# Designing a minibinder for Universal stress protein F

The target is Universal stress protein F.

Target sequence: MYRKILVPVDLSRTAQMSKALNTAIDIAKHYNAKLCYIAVTNTNPSAAAHNPEELAKKLNTFAQEQGKLHGVATDSKVISTADTAVELDDRLLESIKETGADLVIMASHSPGTGDRLHILHSNGANIVRHSNVSVFVVRED

Starting binder sequence: MELEVIYDNEKIRIEAALEDNAVYVERKGDKNAGKMGIGANRNPENGLIHLMIIFDGKVYEREVPADISEEELKEEIAKFVKEVLAQ

The predicted pose of the binder on its target:
């Protein structure tokens, strides 16, 4: 059914998304699918002194450790946005197309958080009509 | 995404945003109980609606007709959840 699964991850908050991470592993094992961990960085000069190459290395290390621990094929990708509130949905859709993913697993927290599935909220019908991507939302709390 | 409560009793709550292909299941009163994840997505190979439940490290699957009404889909989701919990 699914062959390639995207998992957006915040490396500074992996404990707060442990259920989504474990769910992604369970699904990947079931379908013998590859997991691609996605981290987002801000390219706006006012946002960060973050080193994109260091983030990519940390994410790749995380992905390799998850793959080794759980026996799942893994990969990693860093995506950049100038304005996360405006561009995140578009950058994620681009990553889905570039990777050829057919499932996205997203963590969700308490009602009222603004970081819920912007893709689903803004253009869920367009995603279904224009791509084979499915979405699975995991509620952490 | 706006979630709608489609089933709610003293033991479980099911929320859905079906136009966004998202479904949540929460077991009430036990933060350490295994949580159930559920998804409802169109299967691109046959056009059916594919239901998937993740519970206690297992994946359960069911397909329903693509022309199912929204009300009937909510009933099938609640039925599926109950069957998995009865395992």
């Amino acid at each position: 059914m699914y062959r390639k699964i995207l998992v957006p991850v915040d490396l500074s908050r992996t404990a707060q998304m442990s259920k989504a991470l474990n769910t992604a592993i369970d699904i990947a094992k079931h379908y013998n699918a590859k997991l691609c961990y996605i981290a987002v960085t801000n390219t706006n000069p006012s946002a960060a002194a973050h080193n994109p190459e260091e983030l990519a290395k940390k994410l790749n290390t995380f992905a390799q450790e998850q793959g080794k621990l759980h026996g799942v094929a893994t990969d990693s990708k860093v995506i950049s946005t100038a304005d996360t509130a405006v561009e995140l949905d578009d950058r994620l859709l681009e990553s889905i197309k570039e990777t050829g993913a057919d499932l996205v697993i997203m963590a969700s927290h308490s009602p009222g958080t603004g970081d819920r599935l912007h893709i689903l909220h803004s253009n869920g019908a367009n995603i279904v009509r224009h791509s084979n991507v499915s979405v699975f939302v995991v509620r952490e709390d | 995404m706006e979630l709608e409560v489609i089933y709610d009793n003293e033991k479980i709550r099911i929320e859905a945003a079906l136009e966004d292909n998202a479904v949540y299941v929460e077991r009430k009163g036990d933060k350490n109980a295994g949580k159930m994840g559920i998804g409802a997505n169109r299967n691109p190979e046959n056009g059916l609606i594919h239901l998937m439940i993740i519970f206690d490290g297992k994946v359960y699957e069911r397909e329903v007709p693509a022309d199912i009404s929204e009300e009937e889909l909510k009933e099938e989701i609640a039925k599926f959840v109950k069957e998995v919990l009865a395992q």

All structures and binding outcomes here are computed predictions, not measurements.

## G37Q

Binder G37, in strand 4, only grazes target F136. Against the starting design, G37Q is predicted to bind far more strongly, and it becomes the current lead.

The glutamine rests against target F136 and V138 and hydrogen-bonds to the backbone of R139. The pose adjusts, bringing binder K35 near target R139 and D141. A long, neutral side chain with a polar tip probably suits this mix of hydrophobic surface and exposed backbone.

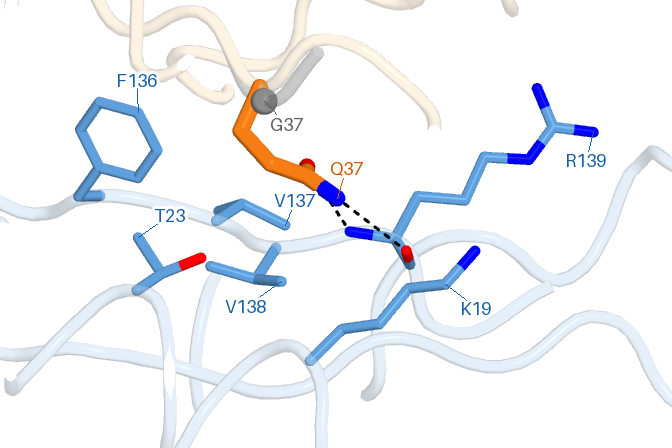
G37Q, with the old residue in gray, the new one in orange, and target K19, T23 and F136 through R139 in blue. Throughout, dashed lines are the polar contacts of just the one model drawn; only those that persist from model to model count as bonds in the text.

## R42W

Further along strand 4, binder R42 brushes target S134. Should the binder carry R42W, its affinity is expected to fall sharply.

No reliable bound arrangement emerges, so there are no contacts to explain the loss. A bulky aromatic ring may fit poorly where a flexible, charged chain sat.

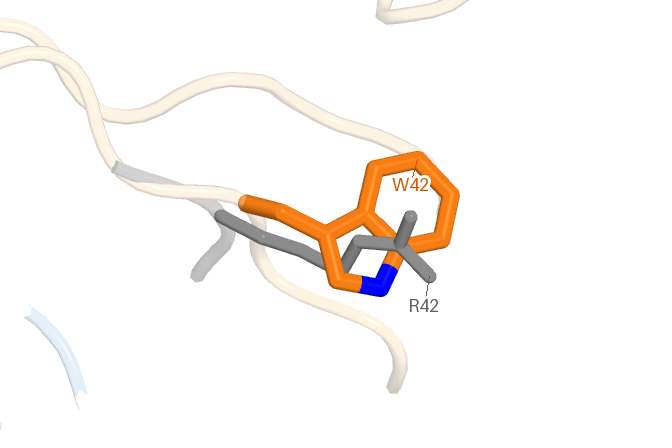
R42W laid onto the earlier design's pose, with no target residue close enough to draw.

## I38L

Binder I38, also in strand 4, lightly touches target F136 and V137. Compared with the current lead, I38L produces roughly equivalent predicted binding and is not kept.

Leucine makes the same faint contacts, as seems reasonable for an isomer of isoleucine. A new contact between binder A22 and target V137 brings no evident benefit.

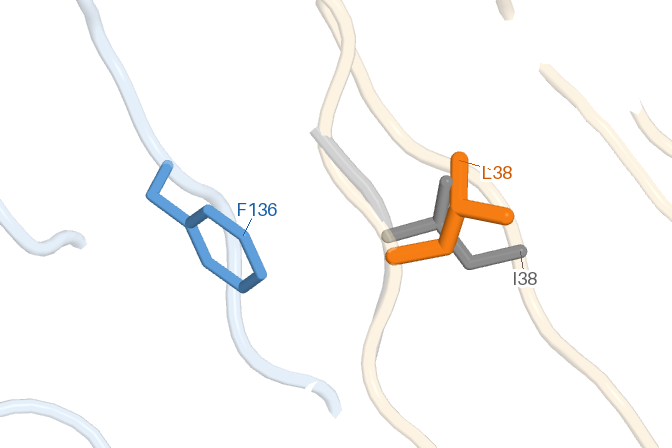
I38L beside target F136.

## H50W/I54W

In binder strand 5, H50 lies against target M1, while I54 meets target F136 and the helix residues T23, D26 and I27. With tryptophan at both positions, modelled binding drops far below the current lead's.

W50 still touches target M1. W54 reaches target K19 and hydrogen-bonds to D26 but loses I27, and the binder shifts. Crowding is a plausible cause, though neither substitution is tested alone.

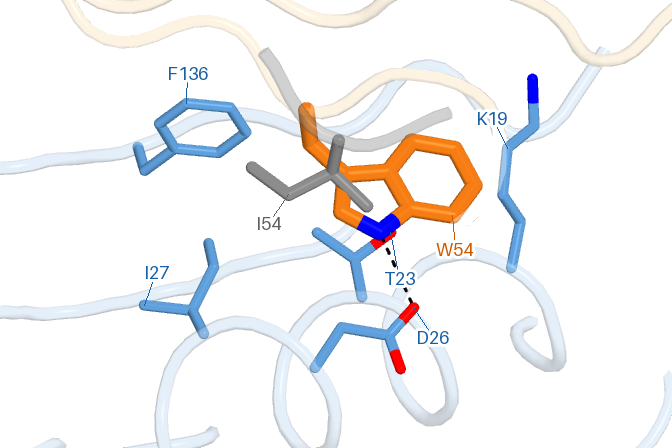
I54W with target K19, T23, D26, I27 and F136.

## Q37I

Binder Q37 contacts target F136, V138 and the backbone of R139. Q37I, a hydrophobic replacement, is predicted to weaken binding greatly.

Isoleucine keeps the contacts with F136 and V138, but its side chain cannot hydrogen-bond. The pose changes, and binder K35 parts from target D141. Hydrophobic contact alone appears insufficient here.

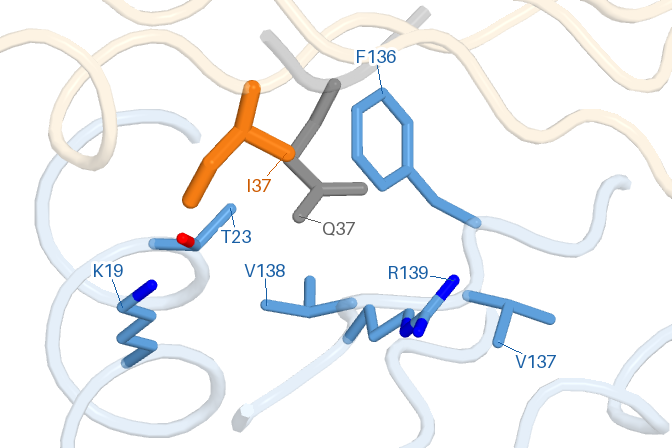
Q37I with target K19, T23 and F136 through R139.

## M1V

The binder's own M1, in a loop at the start of the chain, skims target L117 and L120. Set against the current lead, M1V is about equal in predicted affinity, and methionine stays.

Valine makes no lasting contact with the target, which suggests that the original touch contributes little.

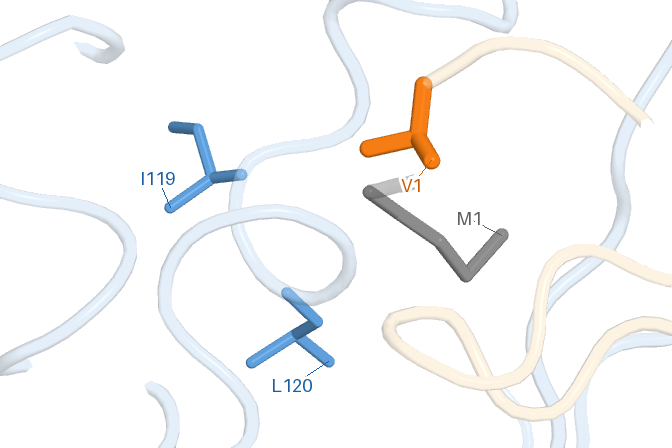
Binder M1V near target I119 and L120.

## N21I/E61V

Binder N21, in strand 3, just reaches target V135. Binder E61, in strand 6, hydrogen-bonds to target H30 and Y31 and leans against the latter. If the binder takes on N21I/E61V, its computed affinity falls steeply.

In the shifted pose, I21 has no consistent partner and V61 only grazes H30 and Y31. Losing the glutamate's hydrogen bonds is a likely cost, although N21I may share the blame.

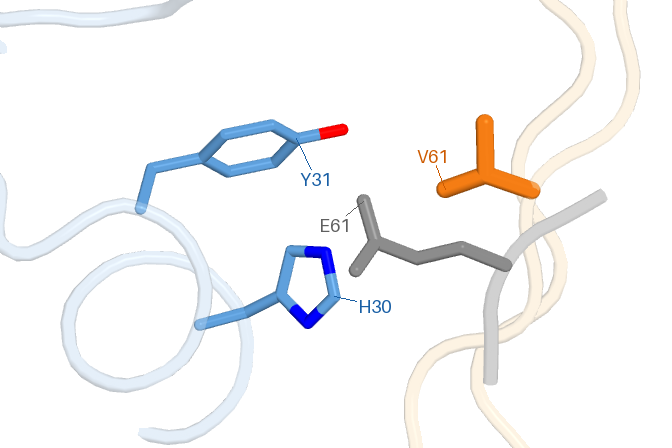
E61V beside target H30 and Y31.

## E61S

This variant changes binder E61 alone, offering target H30 and Y31 a small polar side chain. Compared with the current lead, E61S produces much looser predicted binding.

Serine still hydrogen-bonds to H30 but loses Y31. The binder repositions, its N41 and Q37 rearrange their contacts, and Q37 leaves target V138. Polarity alone seems inadequate: glutamate's reach, and perhaps its charge, may be what holds this part of the helix.

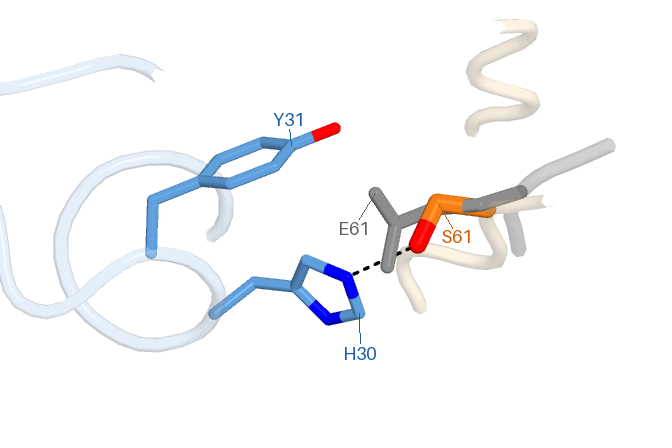
E61S beside target H30 and Y31.

## Y24F/I54V

Binder Y24, in strand 3, rests on target R139, and binder I54 sits against target T23, D26, I27 and F136. Y24F removes a hydroxyl, and I54V removes one carbon. Modelled binding moves upward, making this variant the current lead.

F24 touches target V137 as well as R139, while V54 keeps all of isoleucine's partners. The gain comes even though binder Q37 loses its hydrogen bond to target R139. The trimmer side chains may seat more comfortably, but their contributions cannot be separated.

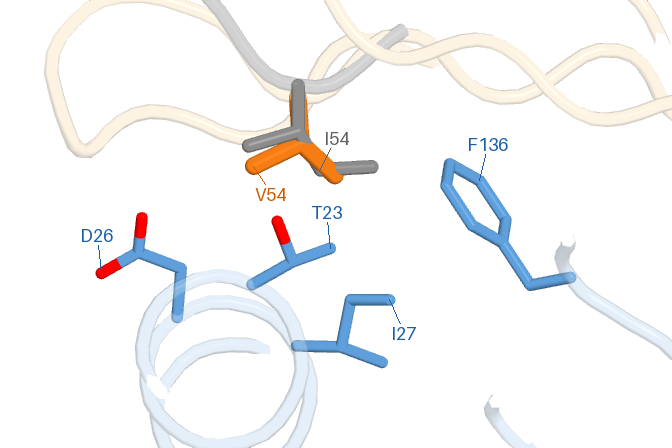
I54V with target T23, D26, I27 and F136.

## I38Y

Binder I38 has only glancing contact with target F136 and V137. I38Y, an aromatic replacement, is predicted to strengthen binding and joins the current lead.

Tyrosine touches those residues just as lightly, so its direct contacts do not explain the gain. The pose shifts, however, and binder Q37 regains its hydrogen bond to the backbone of target R139. The ring may help indirectly by changing how strand 4 sits.

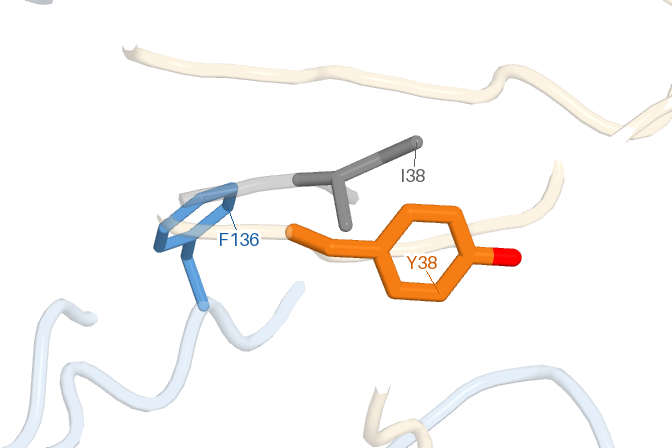
I38Y beside target F136.

## Q37N

Q37N keeps the amide but shortens the binder side chain that reaches target F136, V138 and the R139 backbone. Versus the current lead, its predicted binding is far weaker.

Asparagine stays against F136 and V138, but in an altered pose it hydrogen-bonds to target T23 instead of R139. The amide's distance from the binder backbone apparently matters.

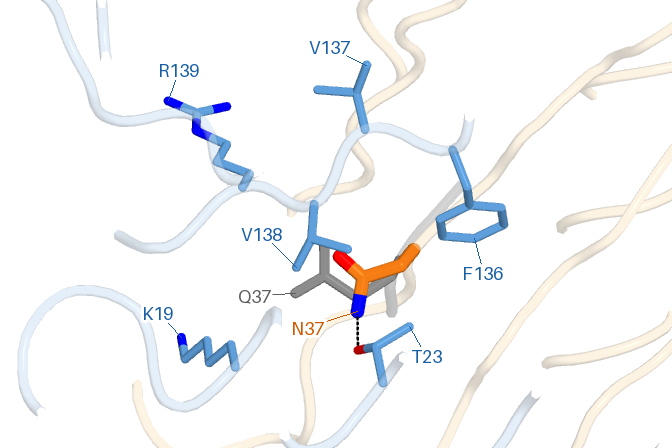
Q37N with target K19, T23 and F136 through R139.

## Q37D

Q37D puts a short, acidic side chain where the binder's glutamine meets target F136, V138 and R139. Should the binder carry it, affinity is expected to fall a long way.

The new contacts look attractive: aspartate keeps the packing and the backbone hydrogen bond, and adds a salt bridge to target K19. Elsewhere, binder M52 loses target Y2 and binder V54 loses target D26. Those losses, or the cost of stripping water from a charge beside hydrophobic residues, may outweigh the salt bridge.

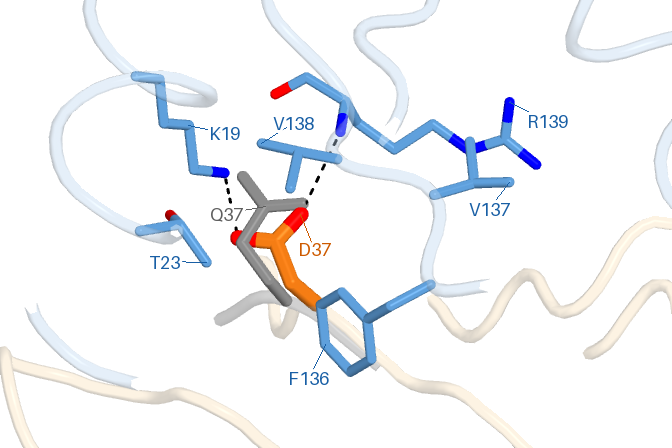
Q37D with target K19, T23 and F136 through R139.

## Q37R

Here a long, positive side chain replaces binder Q37 beside target F136, V138 and R139. Relative to the current lead, Q37R produces far looser modelled binding.

Arginine lies against target K19, T23, F136 and V138, but the backbone hydrogen bond disappears and the pose changes. Repulsion from K19, together with the extra bulk, probably works against it.

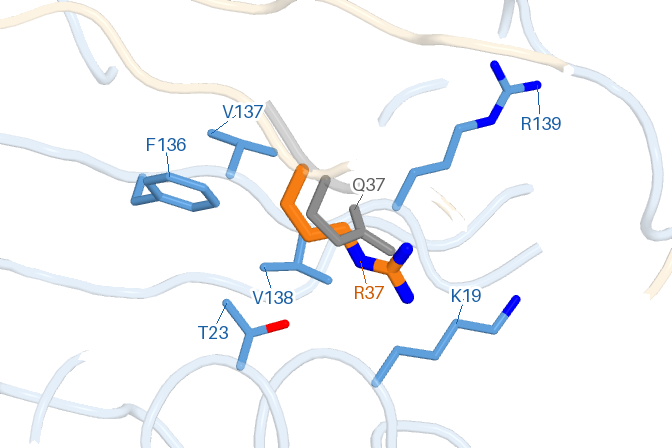
Q37R with target K19, T23 and F136 through R139.

## Q37M/G39R

This variant changes both binder Q37, the partner of target F136, V138 and R139, and its strand 4 neighbor G39, which skims F136. Predicted binding after Q37M/G39R moves sharply downward.

M37 only brushes target V135 and F136, and R39 finds no stable partner. As the binder moves, its N43 loses target M1 and its V54 loses target D26. The missing amide, the added bulk at 39, or both could be responsible.

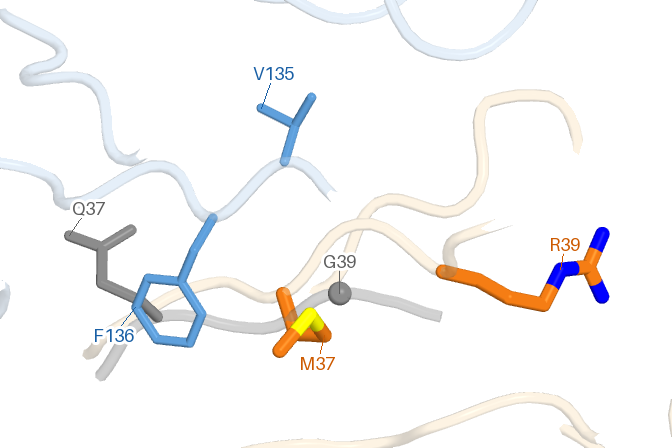
Q37M/G39R near target V135 and F136, with the old binder laid onto the new pose.

## R42Q/V59N

Binder R42 lightly touches target S134, while binder V59, in strand 6, nestles against target D26, I27 and H30. R42Q/V59N, a pair of amide replacements, is predicted to weaken binding severely.

The complex cannot be modelled with confidence. Asparagine may be a poor match for the helix surface that valine covers, but losing R42 could also matter, as it may in R42W.

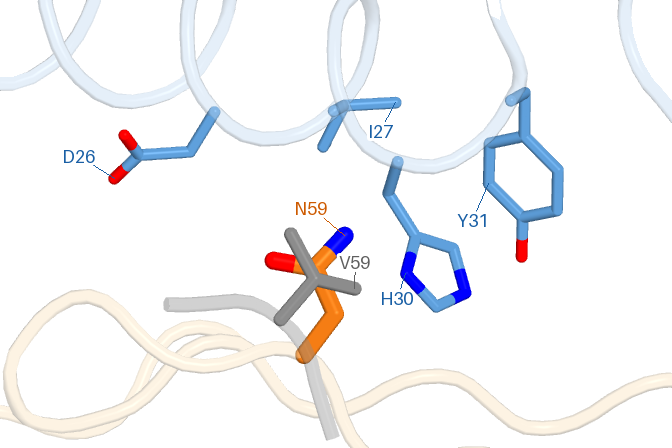
V59N with target D26, I27, H30 and Y31.

## L18S

Binder L18 sits in a loop and has no sustained contact with the target. Against the current lead, L18S comes out far weaker in predicted binding.

Serine has no sustained contact either, so direct interactions do not explain the result. The pose does change, hinting that leucine supports the binder's own structure.

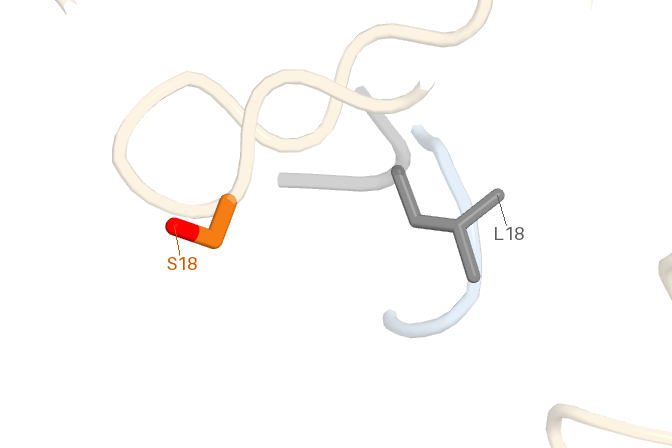
L18S with the old binder laid onto the new pose and no target residue close enough to draw.

## G39Y

Binder G39 has no side chain and only a slight contact with target F136. If the binder carries G39Y, its computed affinity falls heavily.

Tyrosine merely grazes target V135. The displaced binder gains a salt bridge from its E15 to target R139, but its N41 loses target S134 and V135, and its N43 loses target M1. Glycine probably lets strand 4 approach closely, which would also fit the variant containing G39R.

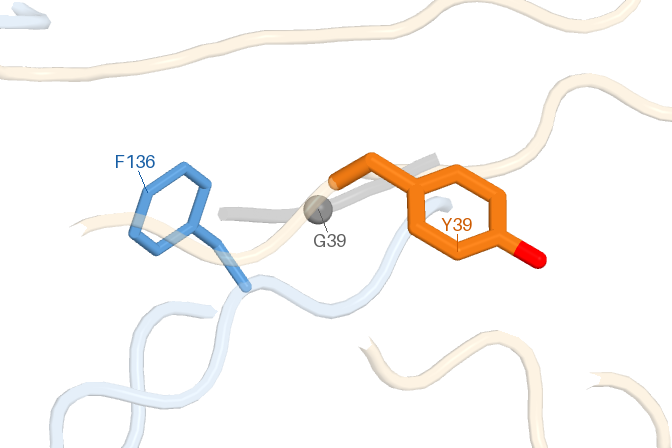
G39Y beside target F136.

## N41S/E61I

Binder N41, in strand 4, touches target S134 and hydrogen-bonds to the backbone of V135. Binder E61 hydrogen-bonds to target H30 and Y31. Compared with the current lead, N41S/E61I produces much looser predicted binding.

No dependable pose is available to inspect. Serine may be too short to replace asparagine, and isoleucine cannot form glutamate's hydrogen bonds, but each substitution's share is unknown.

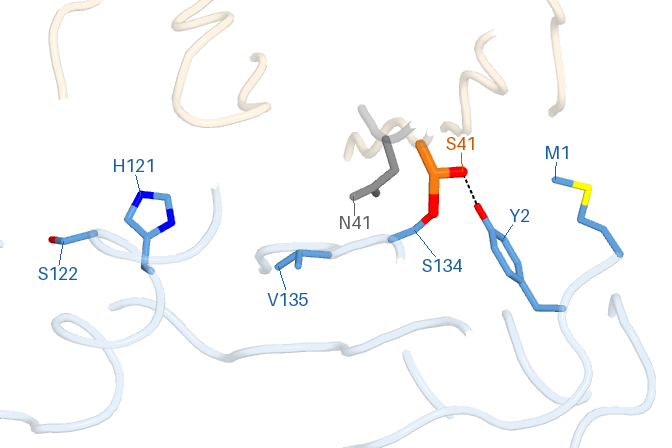
N41S with target M1, Y2, H121, S122, S134 and V135.

## What this target wants from a binder

The best design overall carries Y24F/G37Q/I38Y/I54V. It is predicted to bind far better than the starting design, with a confidently modelled interface.

Final binder sequence: MELEVIYDNEKIRIEAALEDNAVFVERKGDKNAGKMQYGANRNPENGLIHLMIVFDGKVYEREVPADISEEELKEEIAKFVKEVLAQ

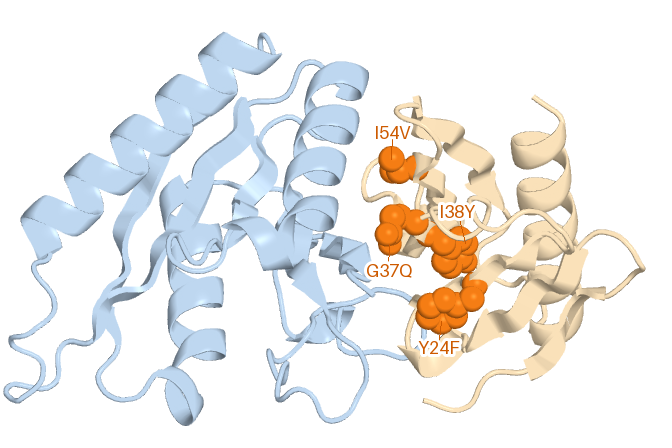
The final complex, with the target in pale blue, the binder in pale orange, and side chains that differ from the start as orange spheres.

Along the target strand from S134 to R139, the predictions favor neutral amides that reach the backbone: binder Q37 to target R139, and binder N41 to target V135. The evidence is clearest at 37, where glutamine beats glycine, isoleucine, asparagine, aspartate and arginine. Its length, neutrality and packing seem to count together, since the hydrogen bond alone does not track the outcomes. Binder F24 and the backbone of D20 also engage target R139, and tyrosine is preferred at binder position 38 despite little direct contact.

Against the target helix, the favored design uses modest hydrophobic side chains. Binder V54 and V59 together cover target T23, D26, I27 and H30, while binder M52 sits among target Y2, I27, Y31 and F136. Glutamate at binder position 61 supplies hydrogen bonds to target H30 and Y31, and binder N43 and H50 rest on target M1.

The predictions argue against charge at binder position 37, bulk at 39, paired tryptophans at 50 and 54, and a short or nonpolar residue at 61. They also favor keeping binder L18 and R42, even though these have little or no contact with the target.